The target was TusB, a sulfurtransferase complex subunit from Pseudaeromonas.

Target sequence: MLYHIIHSPFEQCSLAQCLTRLRPGQDRLLLSRDAVIAAASPHWQAQLAALAVPVYVLAEDLAARGLNAGVGEVIDMAGFVELVAQQGNPLLWG

Starting nanobody sequence: QVQLQESGGGLVQAGGSLRLSCAASGNSISYYTIGWYRQAPGKEREFVAAIYKNGRTVYADSVKGRFTISRDNAKNTVYLQMNSLKPEDTAVYYCASKQDGYWGQGTQVTVSS

Predicted structure:
Amino acid sequence: MLYHIIHSPFEQCSLAQCLTRLRPGQDRLLLSRDAVIAAASPHWQAQLAALAVPVYVLAEDLAARGLNAGVGEVIDMAGFVELVAQQGNPLLWG
Amino acid sequence: QVQLQESGGGLVQAGGSLRLSCAASGNSISYYTIGWYRQAPGKEREFVAAIYKNGRTVYADSVKGRFTISRDNAKNTVYLQMNSLKPEDTAVYYCASKQDGYWGQGTQVTVSS
């Protein structure tokens, strides 16, 4: 399952809830919009790095916010389209 | 799809160094995000370091400045250079592809005081 998070972890707990459900070897995590803040935040970086689950971060949303990812695989929109083509439609979480 | 085999573990005195290898077969290591994890007896497995497909690296706070993860695509291998080893680093070390969720068999690292 490709889980898609779009809300800031500082404004909503959708990321925290999603982390409890991720299954290694089965699930993948995509961060876009305000959720990309987690990839640049020290607390959330540590939790995301520890996952045995792939984490993807949308480059366009990082750039729009002036952020650099400290964790996760940074992908552009073409990479997102490729990911959906391979993994199926994402489940928006939150 | 990728098969991973750890090696390079052993017994070393505190302050010493070891280099672990994670050799890949069946596919190119460059297609995967590779992580190193470790598990001491009676403890949960903990994250050590990872290298992303684009070459970016990330480390657990407990190993920053002492451990270095690297990748050699020509040898299809990811390395973990461990310097300034402490008794607390004693564990079985595993490499894993984050995409596949599978672990190698592990390699024992023992650091004596």
């Amino acid at each position: 399952m490709l889980y898609h998070i779009i809300h800031s972890p500082f404004e909503q707990c959708s990321l925290a809830q999603c982390l409890t459900r991720l299954r290694p070897g089965q699930d993948r995590l995509l961060l876009s919009r305000d959720a990309v803040i987690a990839a640049a935040s020290p607390h959330w970086q540590a939790q995301l790095a520890a996952l045995a689950v792939p984490v993807y971060v949308l480059a366009e949303d990082l750039a729009a916010r002036g952020l650099n990812a400290g964790v996760g695989e940074v992908i552009d929109m073409a990479g997102f389209v490729e990911l959906v083509a391979q993994q199926g439609n994402p489940l928006l979480w939150g | 799809q990728v098969q991973l085999q750890e090696s390079g573990g052993g017994l070393v005195q505190a302050g010493g160094s070891l280099r672990l290898s994670c050799a890949a077969s069946g596919n190119s290591i460059s297609y995967y995000t590779i992580g190193w994890y470790r598990q001491a007896p009676g403890k949960e497995r903990e994250f050590v370091a990872a290298i992303y497909k684009n070459g970016r690296t990330v480390y657990a706070d407990s190993v920053k400045g002492r451990f270095t993860i690297s990748r050699d695509n020509a040898k299809n291998t990811v390395y973990l250079q461990m310097n300034s080893l402490k008794p607390e680093d004693t564990a079985v070390y595993y490499c894993a592809s984050k995409q596949d969720g599978y672990w190698g068999q592990g390699t024992q690292v023992t650091v004596s005081s």

All structures and changes in binding were predicted by computation, and none was measured.

The first variant made two binder edits, Y32->N in CDR1 and K98->Y in CDR3 (numbered sequentially along the chain). Y32 had no lasting contact, while K98 hydrogen-bonded to the backbone of target A49 and L51. Predicted binding was stronger, and this became the current lead. N32 stayed uninvolved, but Y98 lay against target A52, V53 and P54, and binder K53 gained a salt bridge to target E73. An aromatic ring plausibly suited that nonpolar patch, though neither edit was tested alone.

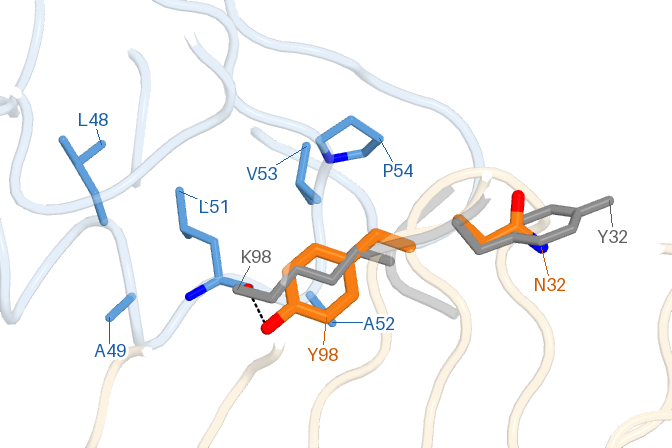
K98->Y and Y32->N with target A52, V53 and P54; old side chains are gray, new ones orange and target residues blue. Dashes in these pictures mark polar contacts in a single prediction; only those that persist from model to model count as bonds in the text.

Next, K53->Y in CDR2 replaced the lysine paired with target E73. The modelled interface deteriorated. The tyrosine rested on target Y56 and E73, and binder N54 picked up a hydrogen bond to E73, but a bulky ring was probably a poorer partner for that carboxylate.

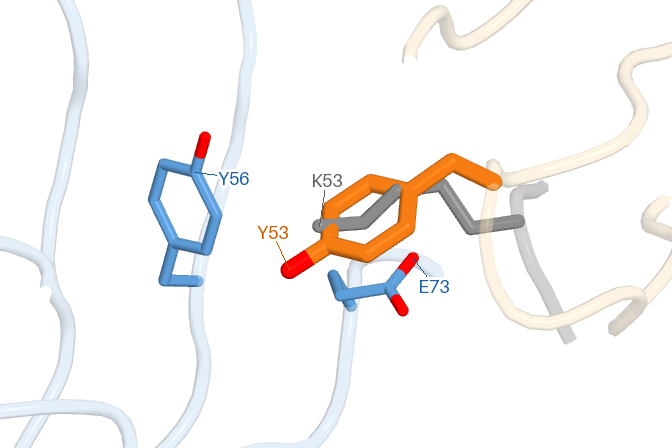
K53->Y beside target Y56 and E73.

Back on the current lead, Y98->L and Q99->L changed the ring covering target A52 to P54 and the glutamine against P54. Predicted binding was much weaker. No reliable pose emerged, so there were no new contacts to explain why.

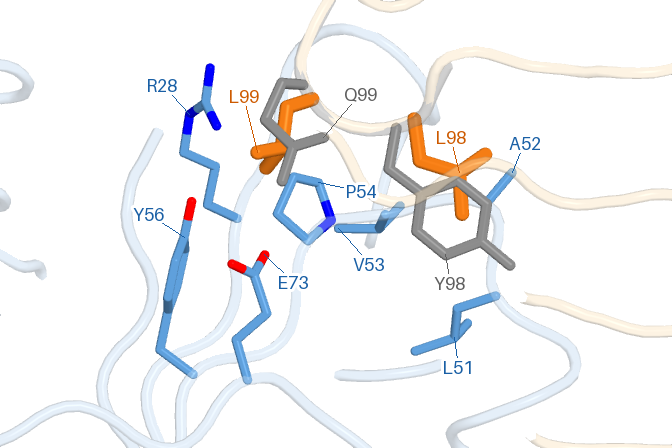
Y98->L and Q99->L, overlaid on the earlier pose, near target R28, A52 and P54.

R56->Y and Q99->V replaced a CDR2 arginine bonded to the backbone of target G72 and, again, the glutamine on target P54. The modelled interface deteriorated sharply. The binder could not be placed with confidence, and either edit might have been responsible.

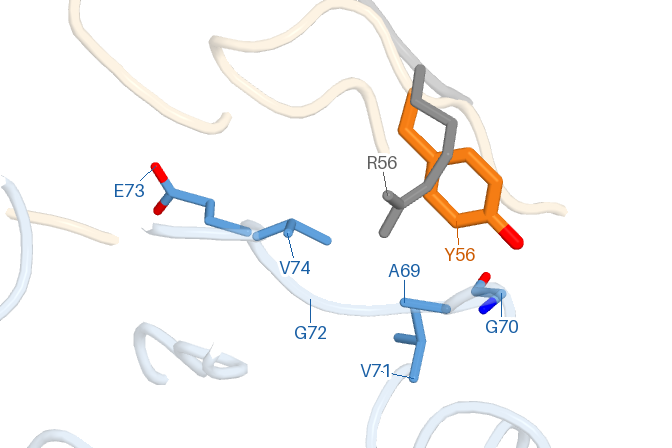
R56->Y on the earlier pose, with target A69 to V74.

Another variant combined K53->N, at the salt bridge to target E73, with Q99->T, at the contact with target P54. The result was far weaker predicted binding and an uncertain pose. Keeping both side chains polar was evidently not enough.

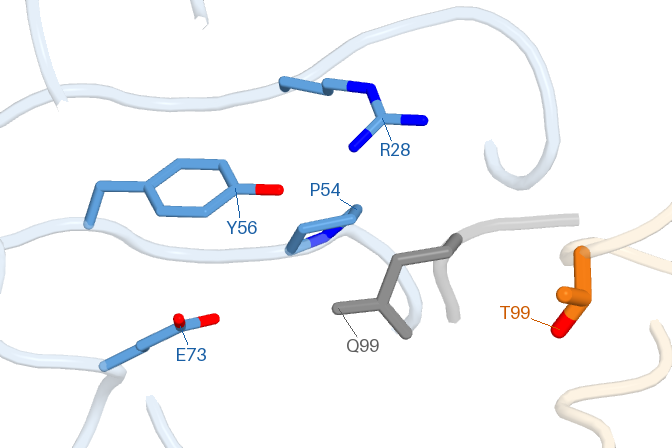
Q99->T near target R28 and P54.

R56->S and Y98->R altered the binder's contacts with target G72 and the A52 to P54 patch. Predicted binding fell steeply, with no settled pose. A charge on the nonpolar patch may have been costly, although the serine could also have contributed.

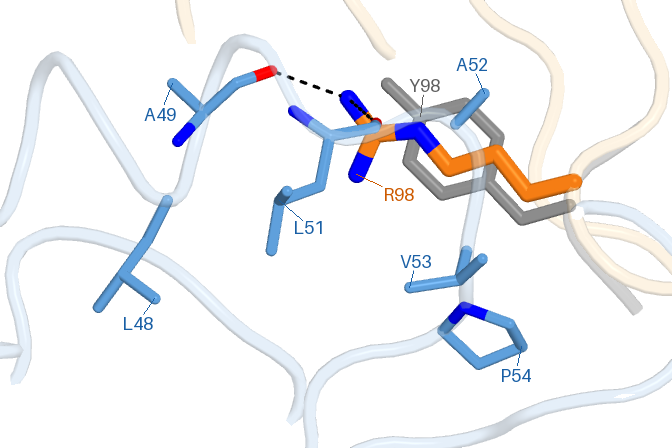
Y98->R with target A52, V53 and P54.

Y52->W and Y98->W enlarged two binder rings. Y52, in CDR2, lay on target G72 and E73 and bonded to the G72 backbone, while Y98 covered target A52 to P54. The modelled interface deteriorated badly. Without a dependable pose, crowding by the larger rings was only a guess.

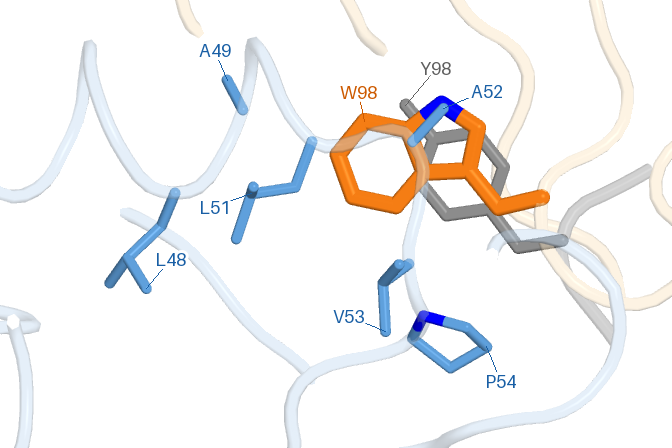
Y98->W alongside target L51 to P54.

Y52->F and R56->K changed both binder residues that hydrogen-bonded to the backbone of target G72. Predicted binding was much weaker, and the pose was unresolved. Phenylalanine lacks the hydroxyl and lysine the guanidinium group, so even these conservative edits may have disturbed the local fit.

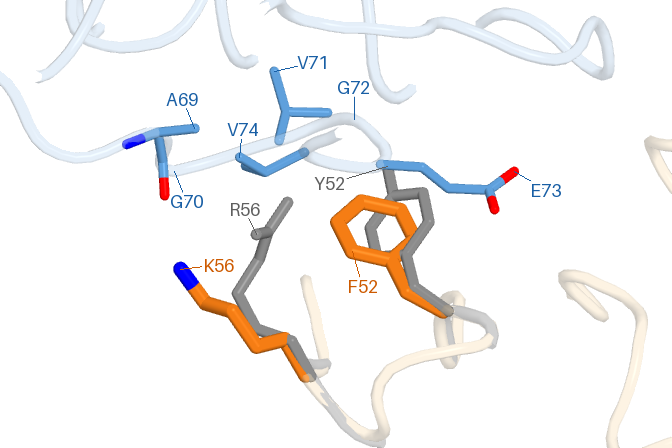
Y52->F and R56->K, superimposed on the earlier pose, around target G72.

With R56->T and Y98->V, short branched residues replaced the arginine at target G72 and the ring on target A52 to P54. Predicted binding weakened. No trustworthy pose was found, but valine might have covered too little of the patch.

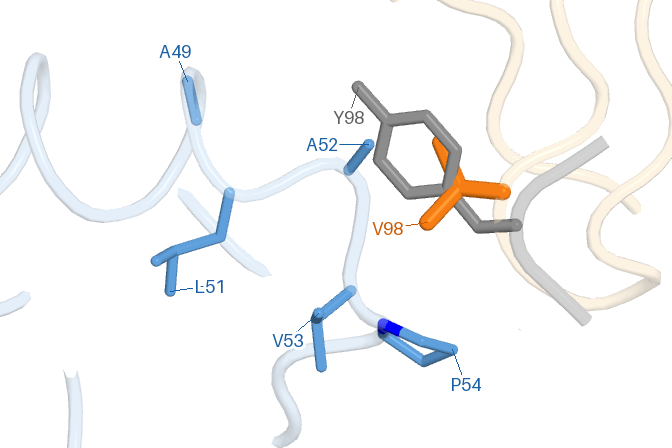
Y98->V facing target A52, V53 and P54.

Y52->F was then paired with R56->M, again editing both partners of the target G72 backbone. The modelled interface deteriorated greatly, leaving no clear pose. Both variants with F52 had now fared poorly, which hinted at a role for the hydroxyl without isolating it.

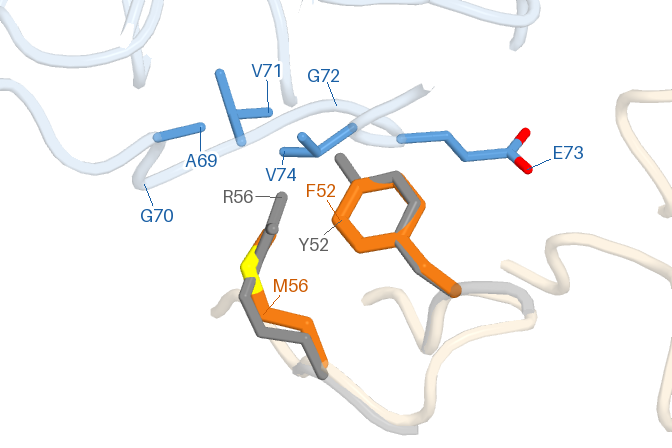
Y52->F and R56->M on the earlier pose, beside target G70 to E73.

R56->K and Y98->R put lysine at the contact with target G72 and arginine at the contact with target A52 to P54. Much weaker predicted binding followed, and the placement was unreliable. Each edit had already appeared in a losing pair, so their effects could not be separated.

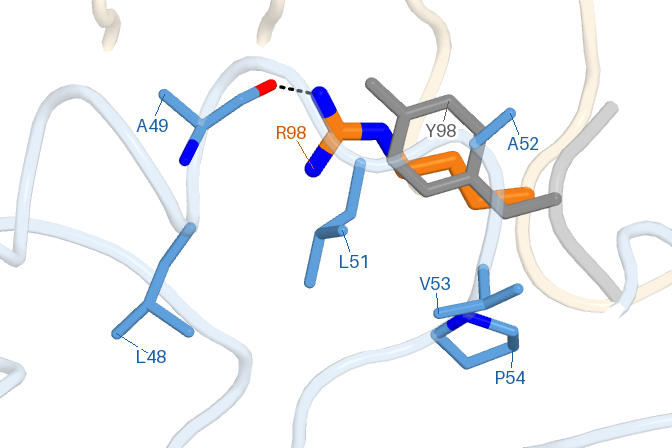
Y98->R near target A49, A52 and P54.

Y52->L and K53->S removed the ring on target G72 and E73 together with the salt bridge to E73. The modelled interface deteriorated severely. No convincing pose remained, though losing the flat ring along the target backbone was one possible cause.

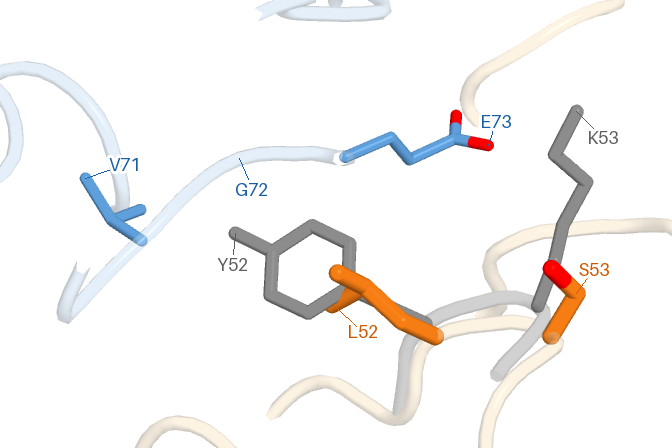
Y52->L and K53->S, laid over the earlier pose, with target V71, G72 and E73.

In CDR3, Q99->H and G101->M changed the glutamine on target P54 and a glycine that only grazed target G25. Predicted binding was weaker. The pose was too uncertain to suggest a reason.

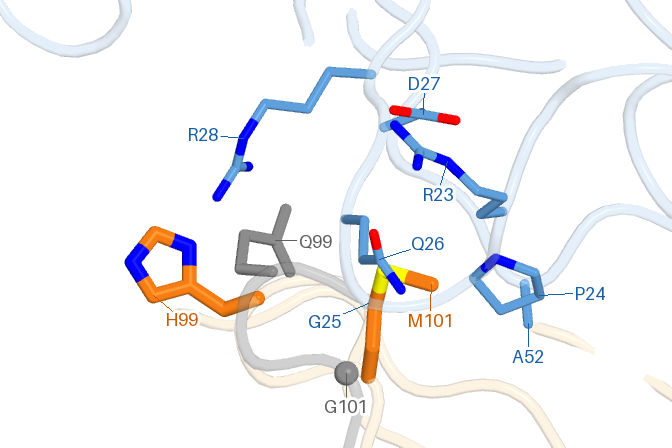
Q99->H and G101->M on the earlier pose, near target G25 and R28.

Y98->D alone replaced the ring lying on target A52, V53 and P54. Predicted binding dropped sharply, with no dependable pose. This single edit showed that position 98 mattered, probably because a short, charged side chain was a poor match for a nonpolar surface.

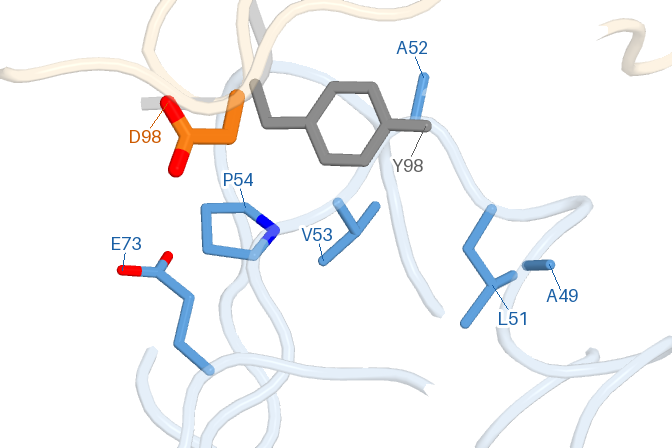
Y98->D, overlaid on the earlier pose, with target A52 to P54.

T33->I in CDR1 and G101->M changed residues in marginal contact with target E73 and G25, respectively. The modelled interface deteriorated greatly, and no firm pose emerged. Such light contacts did not explain the loss, though threonine's polarity or glycine's flexibility may have mattered.

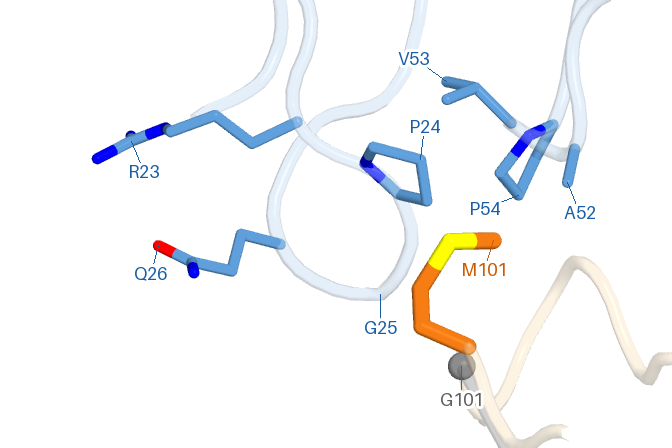
G101->M on the earlier pose, beside target P24, G25 and Q26.

The first variant was still the current lead when R56->V and Q99->E replaced its arginine bonded to target G72 and its glutamine on target P54. The modelled interface improved, and both edits were carried forward. V56 sat against target G70, while E99 stayed on P54 and used its backbone to hydrogen-bond to target R28. Binder Y52 lost its bond to G72, binder N54 gained one, and binder V58 settled against target A49 and V71. A compact valine may have let CDR2 fit more closely, but the pair shared the credit.

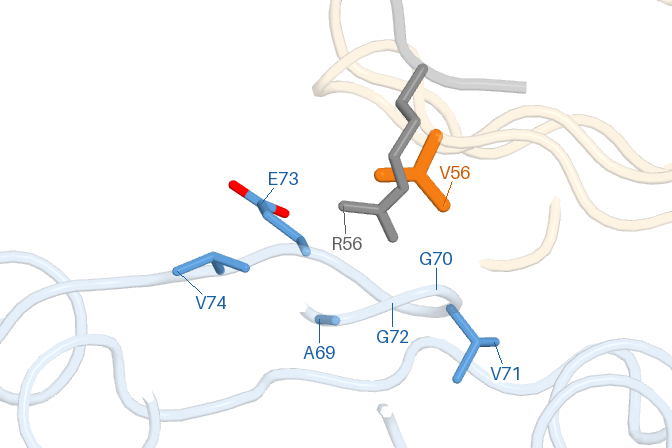
R56->V with target G70, V71 and G72.

K53->S and N54->Q then changed the salt bridge to target E73 and the new bond to target G72. Predicted binding grew stronger, making this the current lead. S53 hydrogen-bonded to E73 through both backbone and side chain. Q54 lay against target E73 and V74 and bonded to the V74 backbone, and binder Y52 gained contact with E73. Well-placed hydrogen bonds apparently could stand in for the charge pair, at least with Q54 alongside and Y52 retained.

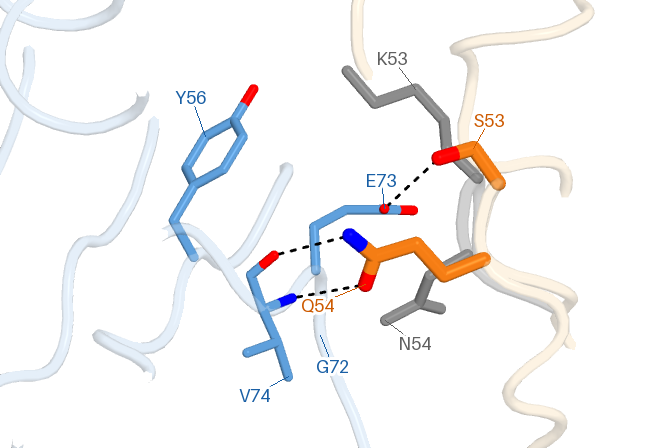
K53->S and N54->Q beside target G72, E73 and V74.

E99->Q restored glutamine where the glutamate touched target P54 and bonded through its backbone to target R28. The modelled interface improved, and this variant became the current lead. Q99 kept both contacts and also rested against R28, while binder T33 gained a backbone hydrogen bond to target E73. The glutamate had shown no salt bridge to R28, so a neutral amide perhaps offered the same reach without the cost of partly burying a charge.

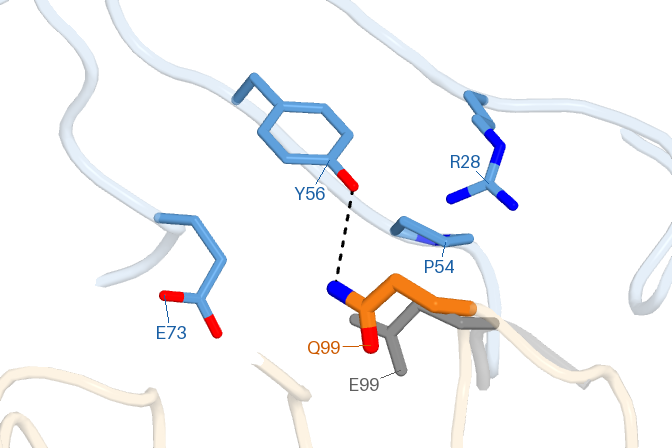
E99->Q with target R28 and P54.

T33->R and Q54->F replaced the threonine now hydrogen-bonded to target E73 and a glutamine that by then only brushed target E73 and V74. Predicted binding was far weaker, with no reliable pose. Larger side chains may have disrupted the polar contacts around E73.

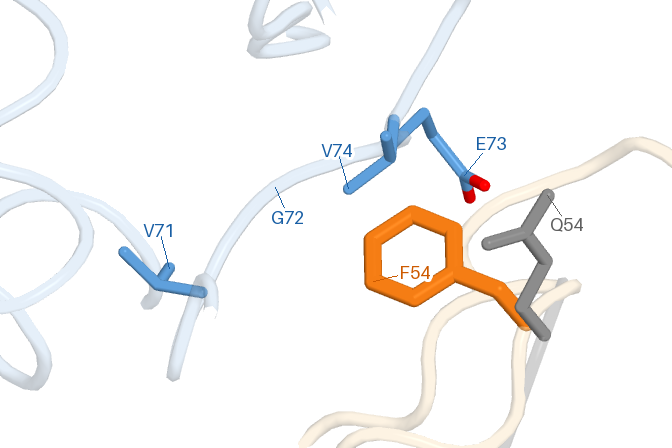
Q54->F, superimposed on the earlier pose, near target E73 and V74.

The best design was therefore the one produced by E99->Q. It differed from the start by Y32->N, K53->S, N54->Q, R56->V and K98->Y, its predicted binding was much stronger, and its interface was modelled with confidence.

Final sequence: QVQLQESGGGLVQAGGSLRLSCAASGNSISYNTIGWYRQAPGKEREFVAAIYSQGVTVYADSVKGRFTISRDNAKNTVYLQMNSLKPEDTAVYYCASYQDGYWGQGTQVTVSS

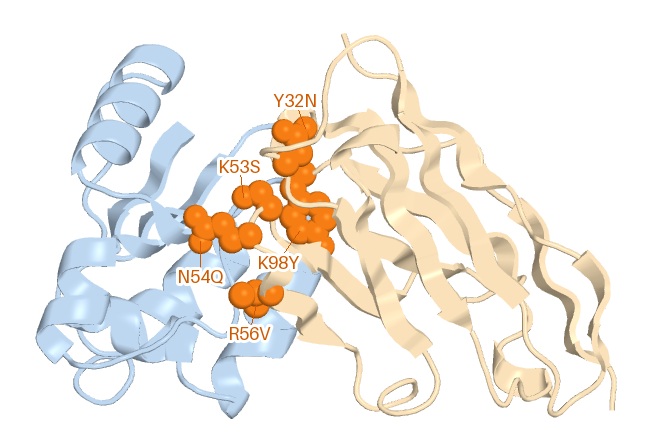
The whole final complex, with the target pale blue, the binder pale orange and side chains that differ from the start as orange spheres.

Taken together, the predictions favored a tyrosine at binder position 98 to cover target A52, V53 and P54, and a neutral glutamine at 99 against target R28 and P54. Around target E73 they favored small hydrogen-bond donors, binder T33 and S53, with Q54 nearby and the Y52 ring along target V71 to E73. Compact nonpolar residues suited the neighboring surface, with binder V56 on target G70 and binder V58 on target A46, A49 and V71. Framework residues Y37, F47 and W103, never edited, added aromatic contacts across target A49, A50 and A52.

The predictions disfavored aspartate at binder position 98 and tyrosine at 53, and preferred glutamine to glutamate at 99, each on the evidence of a single edit. Less certainly, because the edits came in pairs, they argued against other replacements for Y98, against replacing Y52, and against adding bulk at 33 or 101.